Interviewer: What chemical problem does this site pose?

Designer: On this dihydrofolate reductase from Burkholderiaceae, greasy side chains lie among positively charged ones, so a binder must cover hydrocarbon while accommodating charge. All structures and outcomes here are computed, not measured.

Interviewer: The target is MSTPAISMIVARSRNHVIGKDNQMPWKISADLQFFKKVTMGYPIIMGRKTWESIGRPLPGRRNVVVSRNTNYSAIGAELVGSLDQALELLKEFKRVFVIGGQQLFTQAFPQADELFITEIEIQVDGDTYFEIPDPNDWQEAERILESEGDIQFAYVTLRRKAV

The starting minibinder, 77 residues long, is MIFFYPFKDPKYQEKFQEIIEKGESKEAIEKLVEEVRKEGVKIDPEAIEFLAKLFEEDPKVYKKLKEAVKIVREMNQ

Co-folded model of the target and the binder:
Amino acid sequence: MSTPAISMIVARSRNHVIGKDNQMPWKISADLQFFKKVTMGYPIIMGRKTWESIGRPLPGRRNVVVSRNTNYSAIGAELVGSLDQALELLKEFKRVFVIGGQQLFTQAFPQADELFITEIEIQVDGDTYFEIPDPNDWQEAERILESEGDIQFAYVTLRRKAV
Amino acid sequence: MIFFYPFKDPKYQEKFQEIIEKGESKEAIEKLVEEVRKEGVKIDPEAIEFLAKLFEEDPKVYKKLKEAVKIVREMNQ
Repeated sequence: MSTPAISMIVARSRNHVIGKDNQMPWKISADLQFFKKVTMGYPIIMGRKTWESIGRPLPGRRNVVVSRNTNYSAIGAELVGSLDQALELLKEFKRVFVIGGQQLFTQAFPQADELFITEIEIQVDGDTYFEIPDPNDWQEAERILESEGDIQFAYVTLRRKAV
Repeated sequence: MIFFYPFKDPKYQEKFQEIIEKGESKEAIEKLVEEVRKEGVKIDPEAIEFLAKLFEEDPKVYKKLKEAVKIVREMNQ
């Protein structure tokens, strides 16, 4: 195949917040373990701010950072100039994961095949969001209800409908 | 998306990552934390501990992040 399947993975609040001041507004350990489980062994594609927030390559996965600044240094990761360049670099893989941030998710939506969304049942202030632009294009394939402490959340899998 | 800033200011986060990469001493972490606190920036050890979970499969990085959590907690008291 000349282009890998594209999955996106994100956790968002009830009001669709994914971040505030370059931080996640919540700390849910189960969701971190879910993120590792789903992505382990697959390439992960991220923007510069997401890369800076983790600071090092995540183990067991090929880390690709998208930045328009060709002089940017992402030691331990592979730097490319665009999502399309990331997909060309990774063309031998069956599947890749886009892990954020907001701008990269927006760029990936037209090509994405699968969404892994952790729906967290809290309402929080934020400055970055995850909004599905064409919600009728997506079919819910799975929903798993969970809780950690007082926080309720769900692991939701959406797949792009066949045309 | 998963992201957070343990030190909130990117320049301090970059310095922290250099300490991890070079395997620098506990004293280097202490000095960095003191610099950050002198500028009035509060360091959240819980954010560092949460980040450490992403690196459980890399024992060298995990150990250093857990050391940083202990140091920050002690200095916050």

Each step edits the reference, the best design so far. Is the interaction likely to be reinforced by E56D?

Designer: No, likely left as is. In this binder loop, the shorter acid still forms a salt bridge with target K36. The reference stays.

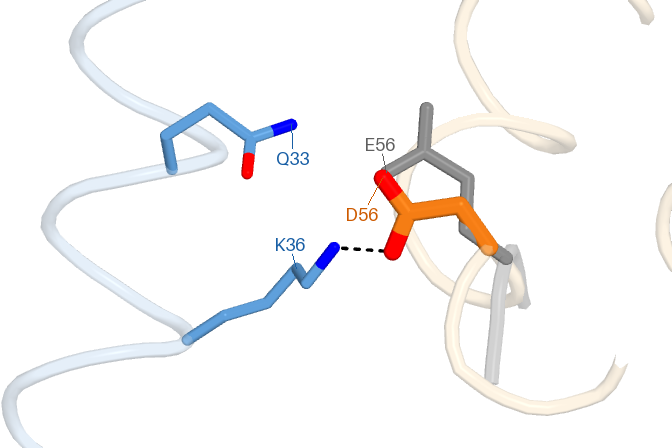
Binder edit E56D near target Q33 and K36, with old side chains gray, new ones orange and target residues blue. Throughout, dashed lines are the polar contacts of just the one model drawn; some don't hold up in repeat predictions, and the text doesn't count them.

Interviewer: Do Q17N, F55E and E57R bring about stronger binding?

Designer: No, predicted binding weakens sharply, with no reliable placement, so they are dropped. Binder Q17 lay against target G55 and R56, F55 against target R56, L58 and P59, and E57 paired with target K36. Charging a packing residue and reversing a paired charge could both hurt.

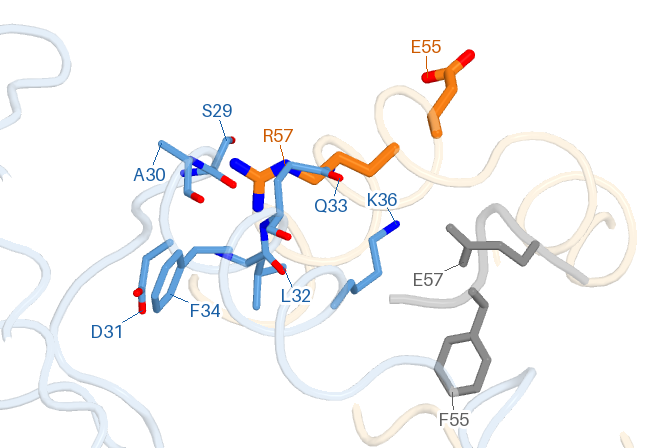
E57R and F55E, overlaid on the earlier pose, near target L32, Q33 and K36.

Interviewer: Do F4L and L54V weaken the interaction?

Designer: Yes, greatly in the prediction, and no dependable pose emerges. Binder F4 touched target Q23 and M24, while L54, in helix 3, met target L32, F35 and L58. Valine may be too short for that patch, though the edits are not separated. Neither is kept.

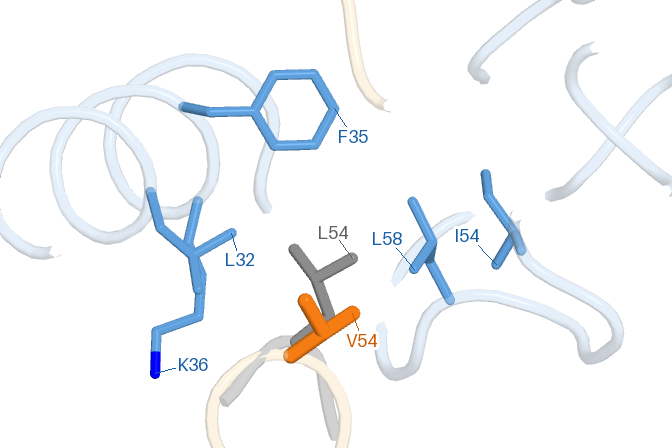
L54V beside target L32, F35 and L58.

Interviewer: Is the F4A variant a stronger binder or a weaker one?

Designer: Neither; it is predicted to bind equivalently, so the reference stands. Alanine only grazes target S53, but the binder's N-terminal loop gains backbone hydrogen bonds to target T50 and M24, perhaps offsetting the lost ring.

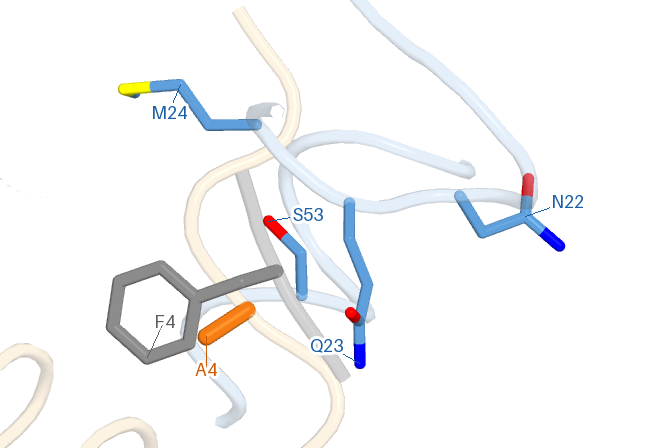
F4A near target Q23, M24 and S53.

Interviewer: Quick question: do E46D and L54F make it bind better?

Designer: No, it is expected to bind far worse, and its position is uncertain. Binder E46 hardly reached target K27, so I suspect the rigid ring fits poorly where leucine sat. Both are discarded.

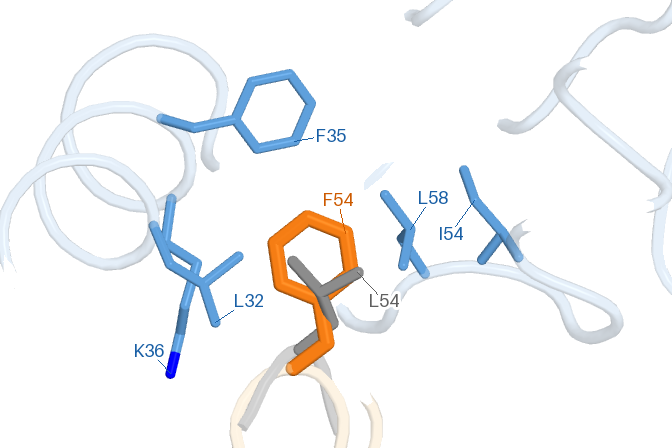
L54F among target L32, F35 and L58.

Interviewer: Would D58E make a stronger or a weaker candidate?

Designer: Neither; it seems equivalent in the model. The longer loop residue rests on target P59, which aspartate only brushed, but binder Y5 loses its packing on target E52. The reference is unchanged.

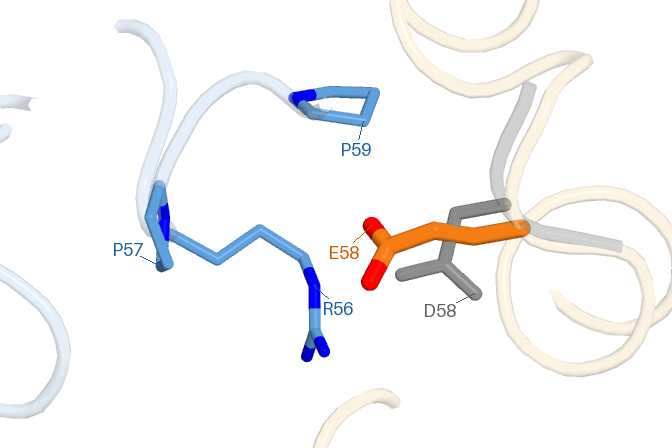
D58E near target R56, P57 and P59.

Interviewer: Is the interaction likely to be reinforced by K53L?

Designer: Yes, likely reinforced, and this becomes the reference. In helix 3, lysine's hydrogen bond to target S29 gives way to leucine packing against target S29 and L32, while the backbone bond to target K36 survives. Covering hydrocarbon probably pays more here than the polar contact.

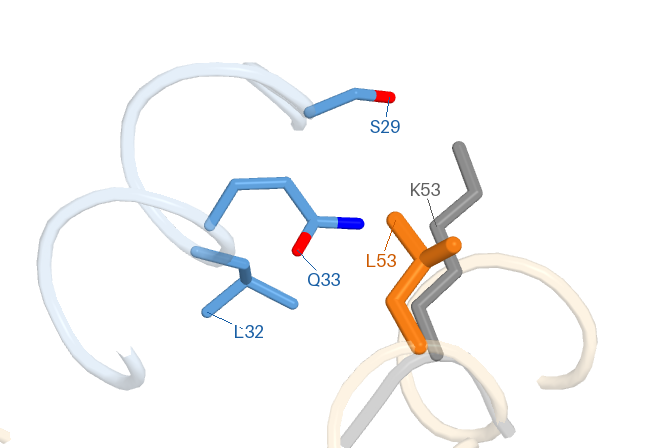
K53L beside target S29, L32 and Q33.

Interviewer: Do I20T and L54Y bring about stronger binding?

Designer: No, computed binding weakens greatly, so both go. In helix 1, threonine hydrogen-bonds to target R56, where isoleucine packed. Tyrosine keeps leucine's partners, but binder L53 leaves target S29. Extra bulk may shift the helix, though the contacts hardly explain so large a drop.

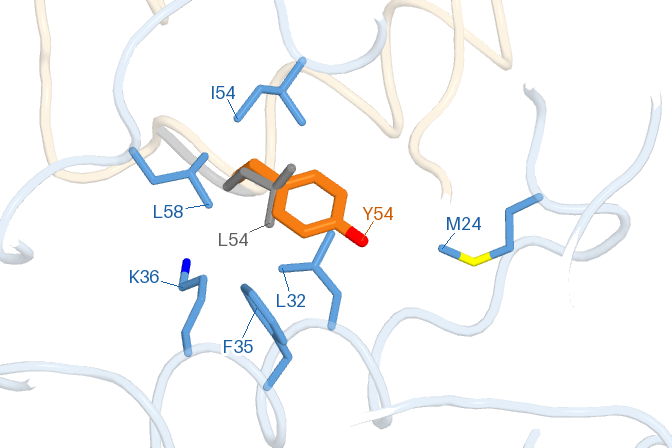
L54Y among target L32, F35 and L58.

Interviewer: Do I2P and F50M weaken the interaction?

Designer: No, the modelled interaction tightens, and both carry forward. Proline keeps isoleucine's contacts with target N22 and Q23, and binder F3 gains a backbone hydrogen bond with target M24. In helix 3, methionine retains target K27, I28 and L32 and adds S29. A stiffer loop or a more adaptable side chain could be responsible.

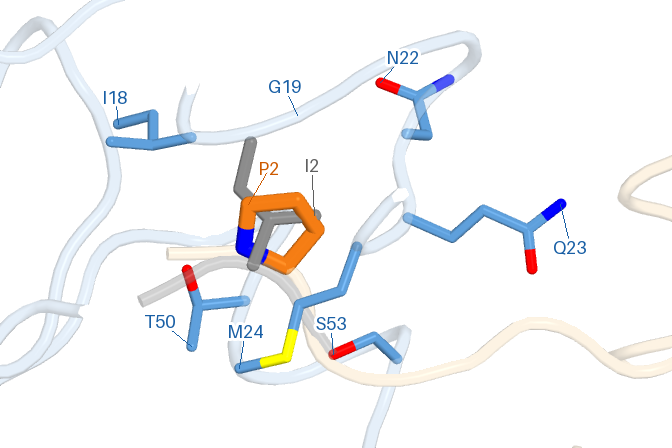
I2P near target N22, Q23 and M24.

Interviewer: Is the variant with F3H and E21R stronger or weaker?

Designer: Neither; predicted binding is equivalent, so the reference holds. Histidine leaves target M24, L32 and F35 but hydrogen-bonds to target T50, while binder P2 takes up M24 and L32. Arginine, in helix 1, swaps the salt bridge with target R56 for a backbone hydrogen bond. Gains and losses may cancel.

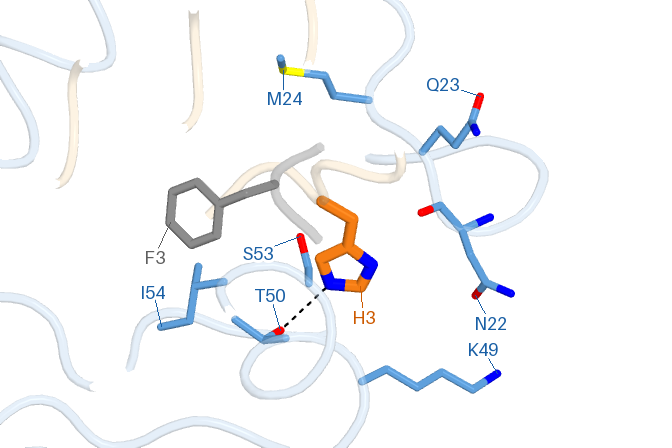
F3H near target N22, T50 and S53.

Interviewer: Do P2H, F4S and F55I make it bind better?

Designer: No, much worse by prediction, and none is retained. Histidine adds target G19, and serine trades packing on target M24 and L32 for a hydrogen bond to M24's backbone. Isoleucine keeps target P59 but loses I54, R56 and L58. Binder F3 also leaves target M24, so lost nonpolar coverage is a plausible cause.

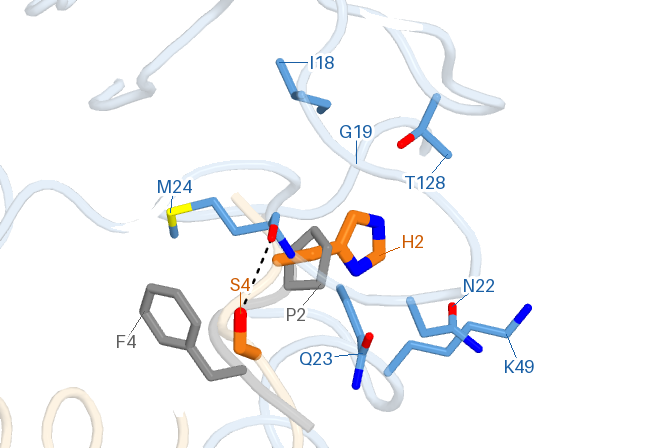
P2H and F4S near target G19, N22, Q23 and M24.

Interviewer: Would E21D make a stronger or a weaker candidate?

Designer: Neither, the model suggests. The shorter acid preserves the salt bridge with target R56, and the reference stays put.

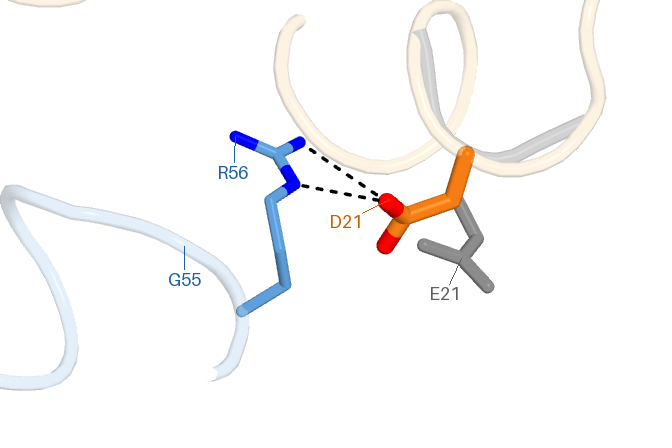
E21D beside target G55 and R56.

Interviewer: Is the interaction likely to be reinforced by F4Y and Y5V?

Designer: Yes, likely reinforced, giving a new reference. Tyrosine keeps phenylalanine's packing on target M24 and L32 and adds a hydrogen bond to target W26's backbone. Valine gives up target N22 and E52 but holds S53 and the backbone bond to Q23. The added hydroxyl is an appealing explanation, though either edit could contribute.

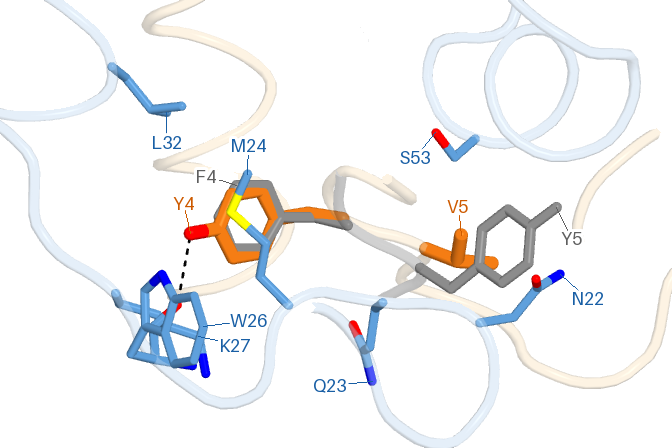
F4Y and Y5V near target M24, W26, L32 and S53.

Interviewer: Do Q17N, E21D and V41E bring about stronger binding?

Designer: Yes, stronger binding is predicted, and all join the reference. Asparagine still hydrogen-bonds to target R56 but no longer touches G55. Aspartate adds packing to its salt bridge with R56, and binder Y4 reaches target K27. Binder position 41, in a loop, makes no lasting contact either way. E21D alone was neutral earlier, so the source of the gain is unclear.

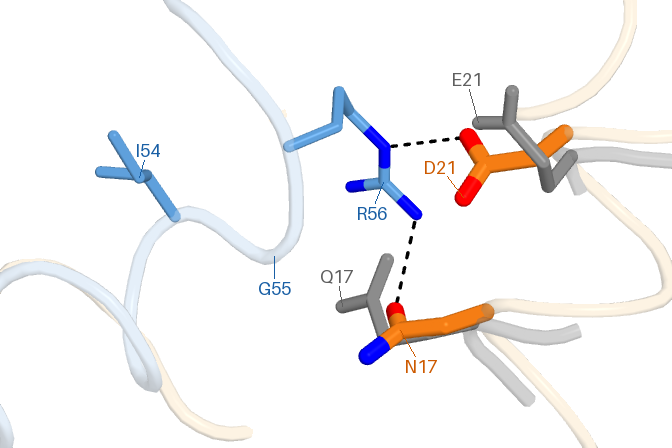
Q17N and E21D near target G55 and R56.

Interviewer: Do Y4L and L54R weaken the interaction?

Designer: Yes, severely in the model, so both are set aside. Leucine loses target L32 and the hydrogen bond to W26. Arginine keeps target L58 but abandons L32 and F35, presumably because its charge suits that greasy patch poorly.

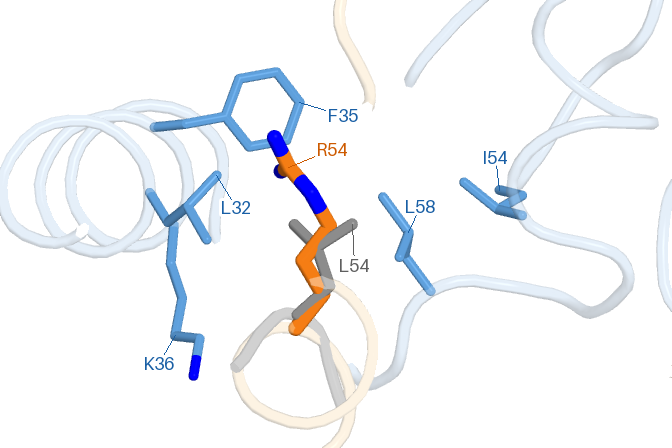
L54R among target L32, F35 and L58.

Interviewer: Is the variant with M1I and F3Q stronger or weaker?

Designer: Weaker, as predicted, so neither stays. Isoleucine moves from methionine's partners, target M24 and T50, to F35 and I99. Glutamine keeps the backbone bond with target M24 but packs only against S53, giving up the ring's broad nonpolar contact. That loss may matter, although a histidine variant was tolerated.

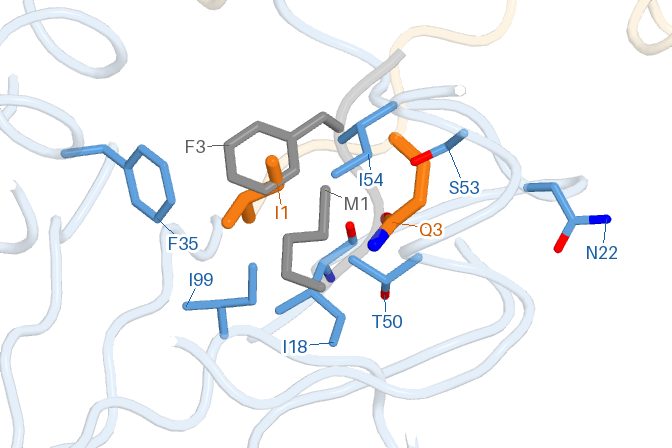
M1I and F3Q, with the old binder overlaid on the new pose, near target F35, T50, S53 and I99.

Interviewer: Which design is best overall?

Designer: The one carrying I2P, F4Y, Y5V, Q17N, E21D, V41E, F50M and K53L. It is predicted to bind far better than the start, with a confidently modelled interface.

Its sequence is MPFYVPFKDPKYQEKFNEIIDKGESKEAIEKLVEEVRKEGEKIDPEAIEMLALLFEEDPKVYKKLKEAVKIVREMNQ

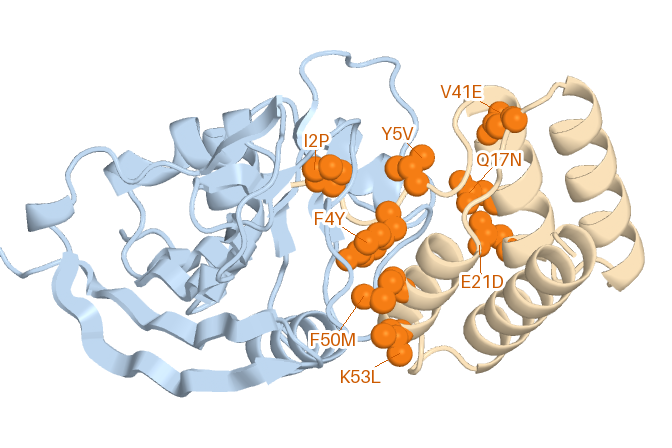
The final complex, with the target pale blue, the binder pale orange and side chains that differ from the start as orange spheres.

Interviewer: What does this target want from a binder?

Designer: The predictions favor nonpolar packing with polar contacts around it. In the binder's N-terminal loop, that means proline at 2, a ring at 3, and tyrosine at 4 to cover target M24 and L32 while bonding to W26. In helix 3, they favor M50, L53, L54 and F55 against the target surface formed by L32, F35, L58 and P59.

Binder acids at 21, 44, 56 and 57 pair with target R56, K27 and K36, and either acid length serves at 21 and 56. Avoid replacing binder L54 or F55: every such variant fared far worse in the predictions, though always alongside other edits.